# Fitting a helical minibinder to a lipoyl-binding domain

How does a small helical protein grip a patch of beta strands and loops where greasy side chains sit among threonines and acids? Burying the hydrocarbon is favorable, but any polar group stripped of its water needs a new partner. That is the problem posed by our target, a lipoyl-binding domain-containing protein from Flexivirga.

The target sequence: MGRSLYAVPRALTAPHISGEVDPSTTGGITAPFGGVVTFGVAEGDRVQQGDVLATIEAMKLEAALTAPRSGRIRRLAVADLATVEGGDILLEIE

Our starting binder, 68 residues long: SMYRMEVKSMMLELVAEAPGAPGFEEQQSDLQSLMAKVKKGEATAEDIRNMRESNERYIAEVEAARAQ

Modelled complex:
């Protein structure tokens, strides 16, 4: 356990990756790599730049995907717990 | 929040142990349905326990089939 009460939880130590907007879409945020996605937001939620939108986890990789700008979540493009590949559109921010 | 982590853990185990196995999509869909219930605050400890047993049984079947 160590200092687990004040140790940085695994989710907080995961690298944060600013979401990249797919230029062929209106606000589509892409997966940085393949894995299982878990969303931390719902359609209609307002977010600020830097807010965690989702986590993507593979065997040795975990990242928190963050909002590249403030806005509202227009659509979740895949189901929660979906398996995705790098470059897949995960959600749209407007 | 603890139930969200448990369902996520079950999904990661499924992907690690049974990728591409017969019935994978059905098992994944069941986990996705449970996660939706968790996020609405409607999941119970029994729901989580039943899914864990289901997931363990499915993975055991896949492992047994692969040992042939």
């Amino acid at each position: 356990m160590g200092r687990s009460l004040y140790a940085v939880p695994r989710a907080l130590t995961a690298p944060h990756i600013s979401g990249e907007v797919d230029p062929s879409t209106t606000g589509g945020i892409t997966a940085p790599f393949g894995g299982v996605v878990t969303f931390g937001v719902a359609e209609g939620d307002r977010v600020q730049q830097g807010d965690v939108l989702a986590t993507i986890e593979a065997m040795k990789l975990e990242a928190a995907l963050t909002a590249p700008r403030s806005g509202r979540i227009r659509r979740l493009a895949v189901a929660d717990l979906a398996t995705v590949e790098g470059g897949d559109i995960l959600l749209e921010i407007e | 929040s603890m139930y969200r982590m448990e369902v996520k853990s079950m999904m990661l185990e499924l992907v690690a142990e049974a990728p591409g196995a017969p019935g994978f999509e059905e098992q994944q869909s069941d986990l996705q349905s449970l996660m939706a219930k968790v996020k609405k605050g409607e999941a119970t400890a029994e729901d989580i326990r039943n899914m864990r047993e289901s997931n363990e049984r499915y993975i055991a079947e896949v492992e047994a089939a692969r040992a042939q």

Every structure here, like every change in binding, comes from prediction and not from experiment.

At the start, the binder's first helix lays Met11 and Leu12 against the target's Val36, while Lys8 reaches the target's Thr55, Glu57 and Glu62. The second helix contributes Gln28, Gln32, Met35 and Lys39, mostly around the target's Asp80 and Leu81. Each step edits the binder that is best so far, which we call the template.

## 1. Met11Thr

With Met11Thr, computed binding goes down sharply. In the template, Met11 rests on the target's Val36 and Leu81, and the variant has no reliable pose. Threonine, short and partly polar, probably cannot cover these two hydrophobic side chains. We keep methionine.

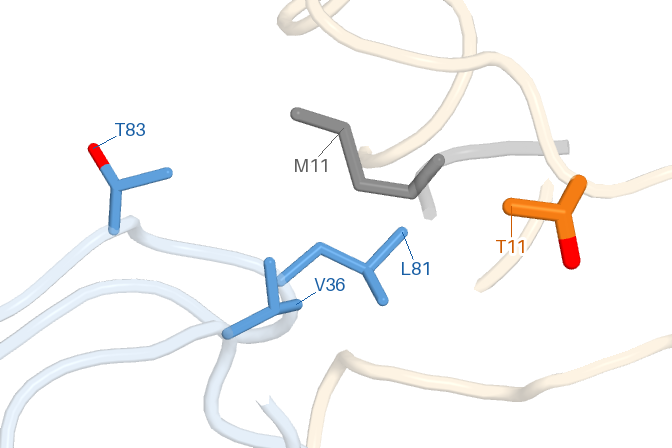
Met11Thr overlaid on the template's pose near the target's Val36, Leu81 and Thr83, with the old side chain gray, the new one orange and target residues blue. Throughout, dashed lines are the polar contacts of just the one model drawn; the description keeps to bonds found in a majority of the models.

## 2. Met35Trp + Gln68Ser

Together, Met35Trp + Gln68Ser are predicted to improve binding. Met35 lay against the target's Leu81 alone, whereas Trp35 spreads over Thr38, Asp80 and Leu81 and hydrogen-bonds to Asp80. A broad ring with an NH donor plausibly suits this mixed surface. Elsewhere, the binder's Lys8 gains packing on Thr38 but loses its salt bridge to Glu62, and Gln28 loses its bond to the Leu81 backbone.

Position 68, at the binder's tail, makes no lasting contact either way. Tryptophan is thus the likelier cause, though no variant separates the two. Both edits enter the template.

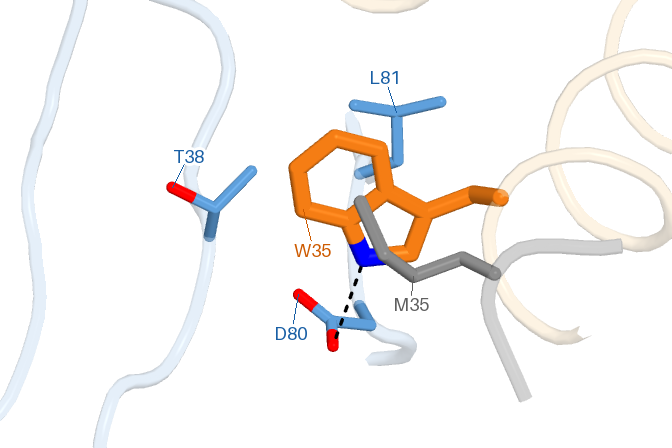
Met35Trp with the target's Thr38, Asp80 and Leu81.

## 3. Gln32Arg

Gln32Arg is expected to hurt a great deal. The glutamine hydrogen-bonds to the backbone of the target's Asp80 and leans on Leu81; with arginine, the binder cannot be placed with confidence. A positive charge near an acid sounds attractive, but the existing bond is to backbone, and arginine may be too long to preserve it.

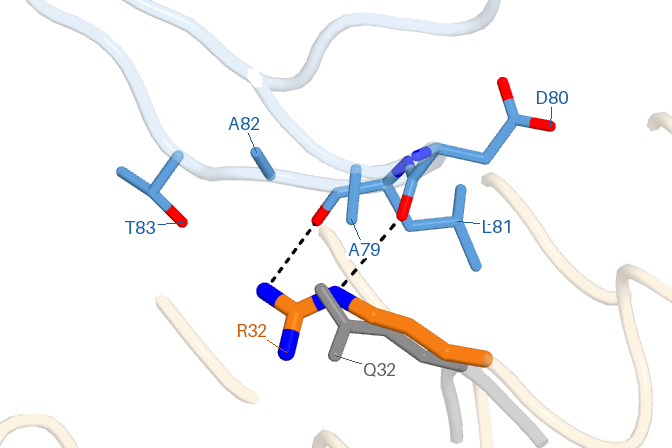
Gln32Arg beside the target's Ala79, Asp80, Leu81, Ala82 and Thr83.

## 4. Met11Phe + Ala16Phe

The variant carrying Met11Phe + Ala16Phe is predicted to bind much more weakly. No dependable pose emerges. The first edit swaps the flexible chain on the target's Val36 and Leu81 for a rigid ring, and the second adds bulk where alanine had no stable contact. Either could be responsible, and we keep neither.

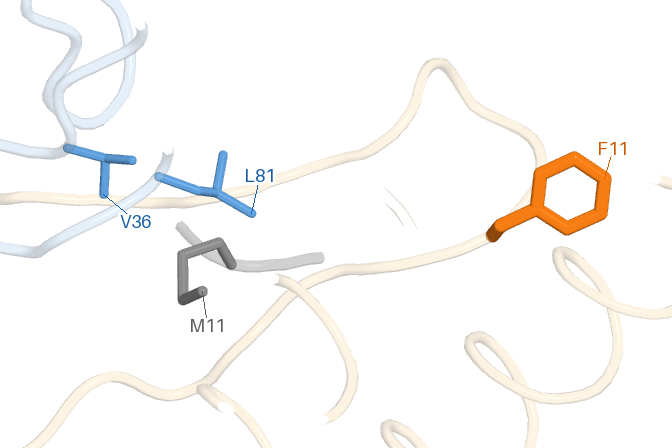
Met11Phe overlaid on the template's pose, with the target's Val36 and Leu81.

## 5. Leu31Phe

Computed binding goes up with Leu31Phe, on the second helix. Old and new side chains both only graze the target's Leu81. The binder's Gln28 regains its bond to the Leu81 backbone while losing one to Thr83, and Lys39 loses its bond to the backbone of the target's Phe39. These contacts do not explain the gain, but Phe31 joins the template.

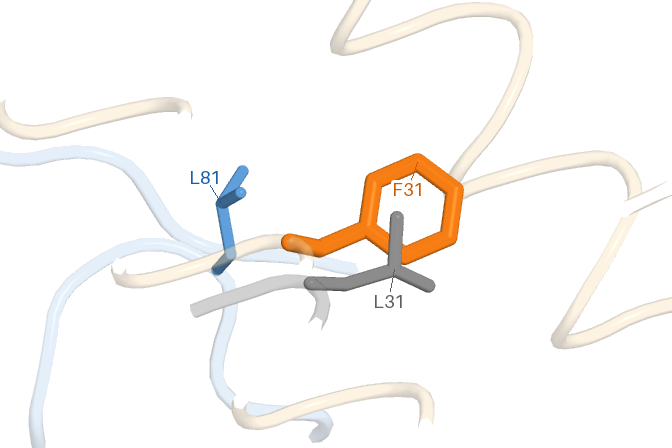
Leu31Phe next to the target's Leu81.

## 6. Leu12Tyr

Leu12Tyr is predicted to impair binding severely. Leucine nestles against the target's Val36, Glu57 and Ala58. Tyrosine keeps only Glu57, to which it adds a hydrogen bond, and the binder's Val15 comes away from Thr83. The new bond apparently cannot repay the lost packing, so leucine stays.

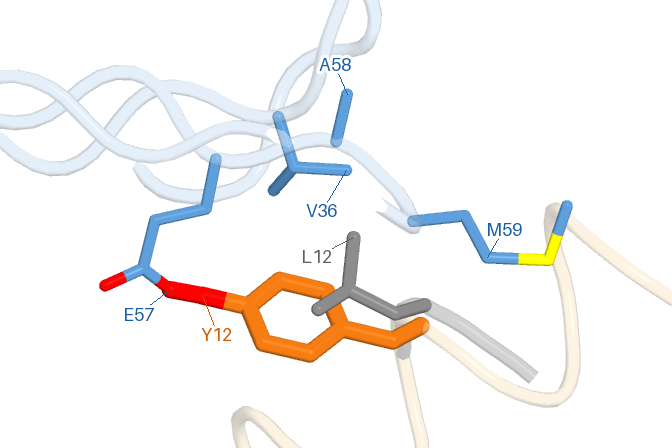
Leu12Tyr among the target's Val36, Glu57, Ala58 and Met59.

## 7. Gln28Gly

Gln28Gly sends computed binding far down. The side chain that hydrogen-bonds to the backbone of the target's Leu81 is gone, and the pose becomes uncertain. Glycine also tends to loosen helices, which may add to the cost. The template is unchanged.

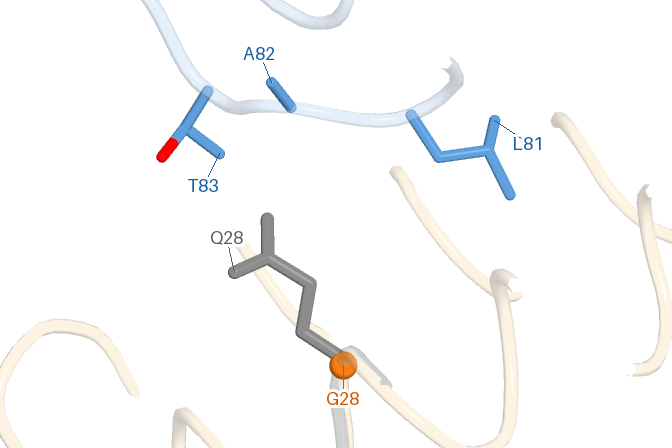
Gln28Gly overlaid on the template's pose, by the target's Leu81, Ala82 and Thr83.

## 8. Gln32Arg

Tried on the template that now carries Phe31, Gln32Arg is again predicted to bind much more weakly. This time there is a pose to inspect: arginine lies against the target's Ala79, and the bond to the Asp80 backbone is missing. That supports the idea that glutamine's reach suits this spot.

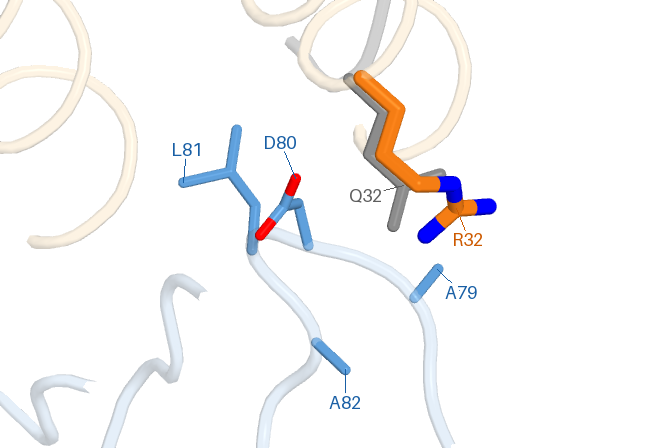
Gln32Arg with the target's Ala79, Asp80, Leu81 and Ala82.

## 9. Ala16Ile

Ala16Ile is expected to hurt badly. In the current template, this first-helix alanine just brushes the target's Met59. A larger hydrophobic group might seem a natural partner, yet the variant finds no convincing pose. Perhaps there is too little room, and we retain alanine.

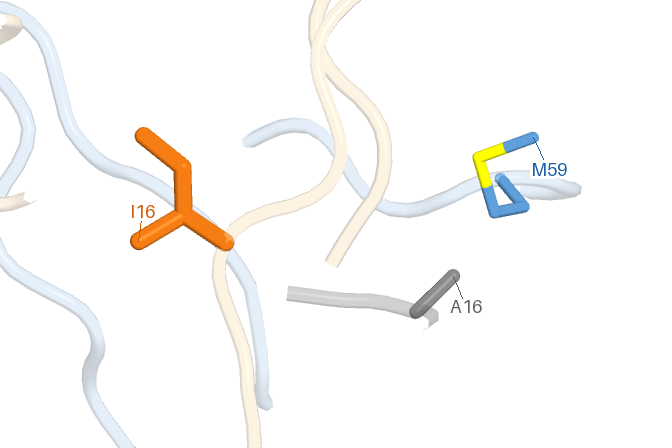
Ala16Ile overlaid on the template's pose, near the target's Met59.

## 10. Gln28Arg

With Gln28Arg, the binder is predicted to bind more tightly. Arginine preserves the hydrogen bond to the backbone of the target's Leu81 and adds one to Thr83, although the binder's Val15 stops packing on that threonine. The guanidinium group has several donors, which probably lets it serve both partners. This is our new template.

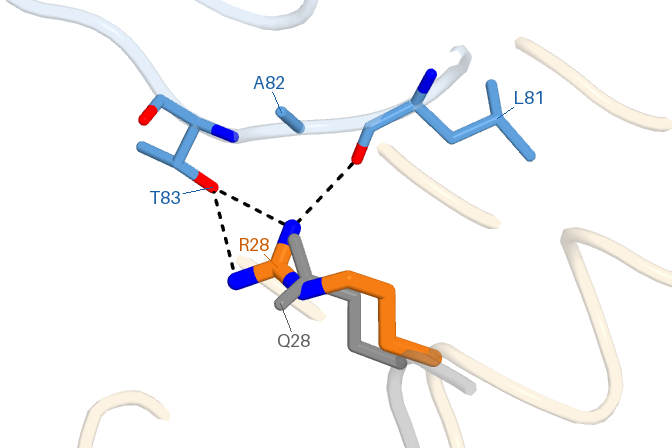
Gln28Arg with the target's Leu81, Ala82 and Thr83.

## 11. Arg28Lys

For Arg28Lys, computed binding goes down steeply. Where arginine linked the target's Leu81 backbone and Thr83, lysine yields no trustworthy pose. Both are positively charged, so the shape and spacing of the donors seem to matter more than charge. Arginine remains.

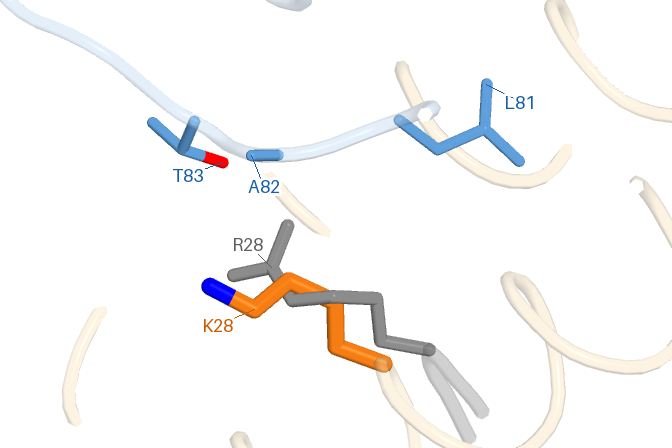
Arg28Lys beside the target's Leu81, Ala82 and Thr83.

## 12. Lys8Ile

Lys8Ile leaves predicted binding about the same. Lysine hydrogen-bonds to the target's Thr38 and Thr55 and packs on Thr38 and Glu57; isoleucine retains only the Glu57 packing. Those bonds may bring little net benefit, since water can satisfy the same groups. With nothing gained, the template keeps lysine.

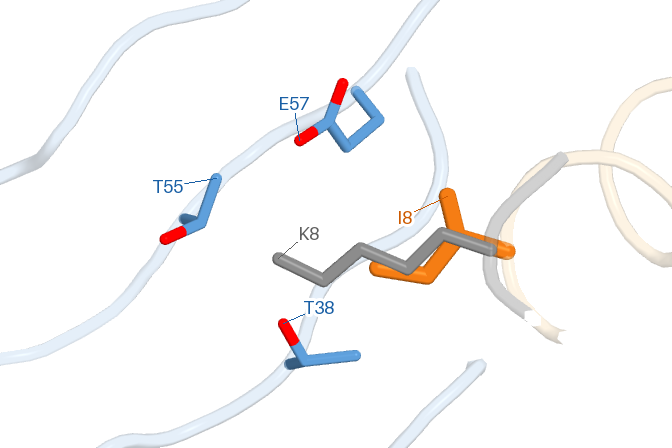
Lys8Ile with the target's Thr38, Thr55 and Glu57.

## 13. Arg28Val

Arg28Val is predicted to impair binding. Valine forms neither of arginine's hydrogen bonds and only skims the target's Leu81, while the binder's Lys8 loses its bond to Thr38. This fits a preference for a long donor, though the contacts do not tell us why valine costs less than lysine. We stay with arginine.

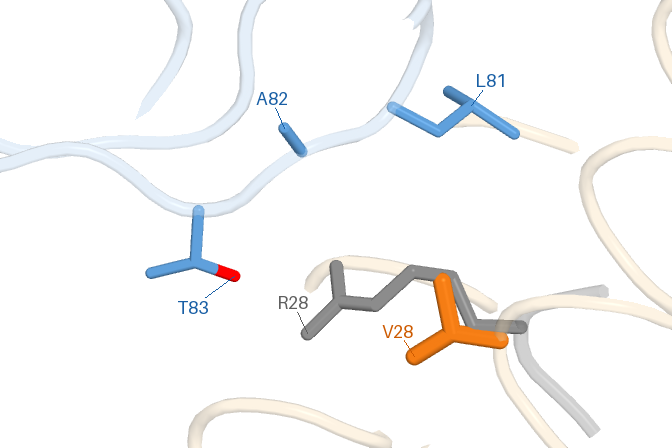
Arg28Val near the target's Leu81, Ala82 and Thr83.

## 14. Ala16Leu

Computed binding goes down heavily with Ala16Leu. Alanine's light touch on the target's Met59 gives way to an uncertain pose. Leucine, unlike isoleucine, is very comfortable in a helix, so size is the likelier problem for both. Alanine stays.

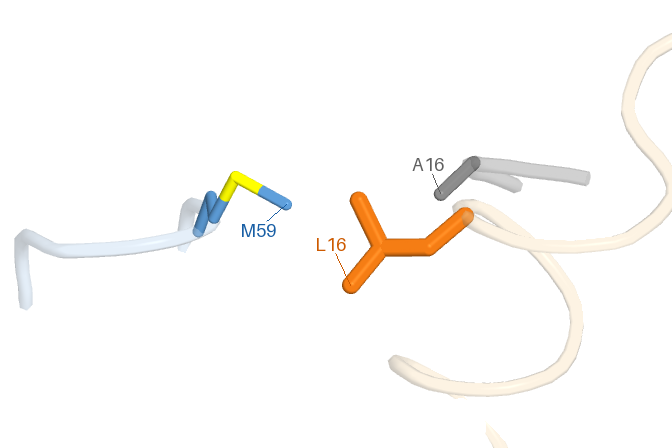
Ala16Leu next to the target's Met59.

## 15. Val7Thr

Val7Thr is expected to hurt. This first-helix valine makes glancing contact with the target's Leu81, and threonine holds no persistent contact. The shapes are similar, so trading a methyl for a hydroxyl may weaken the hydrophobic rim of the interface. We keep valine.

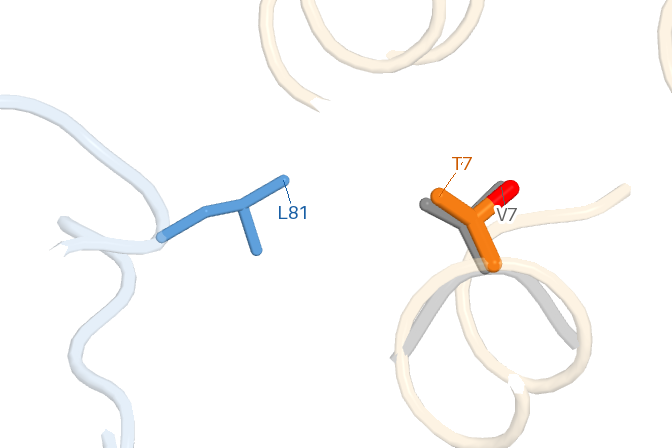
Val7Thr with the target's Leu81.

## 16. Leu12Phe

The Leu12Phe variant is predicted to bind far more weakly. Leucine's fit against the target's Val36, Glu57 and Ala58 is replaced by no credible pose. Since tyrosine also fares poorly, the aromatic ring itself is probably the trouble, and the template stands.

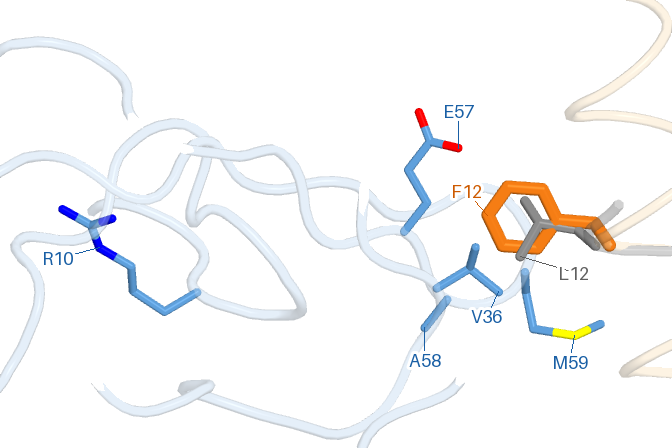
Leu12Phe among the target's Arg10, Val36, Glu57, Ala58 and Met59.

## What this target wants

The best design comes from step 10 and carries Gln28Arg + Leu31Phe + Met35Trp + Gln68Ser. It is predicted to bind much more tightly than the starting binder, with a confidently modelled interface.

Its sequence: SMYRMEVKSMMLELVAEAPGAPGFEEQRSDFQSLWAKVKKGEATAEDIRNMRESNERYIAEVEAARAS

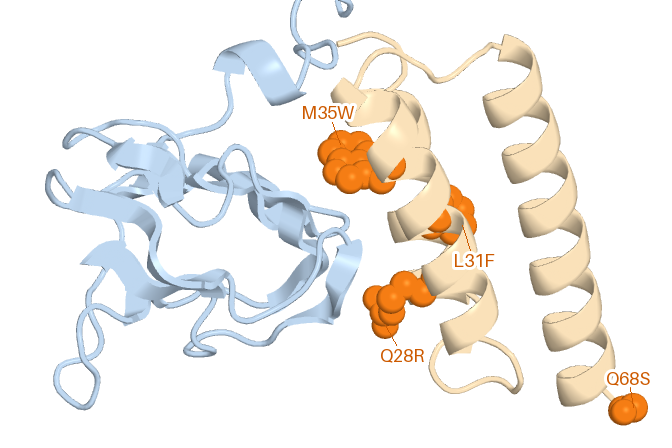
The final complex, with the target pale blue, the binder pale orange and side chains that differ from the start as orange spheres.

On the binder's first helix, the predictions favor aliphatic side chains: Met11 across the target's Val36 and Leu81, Leu12 against Val36, Glu57 and Ala58, and Val7 at the rim. Position 16 does best small, while position 8 accepts lysine or isoleucine.

On the second helix, they favor well-placed hydrogen-bond donors: Arg28 for the target's Leu81 backbone and Thr83, and Gln32 for the Asp80 backbone. Trp35 appears to suit the surface of Thr38, Asp80 and Leu81, though it is tested only alongside Ser68. Phe31 is preferred for unclear reasons, and Lys39, never varied, forms a salt bridge with Asp80.

The predictions argue against threonine at binder positions 7 and 11, aromatic rings at 12, bulk at 16, arginine at 32, and glycine, valine or lysine at 28.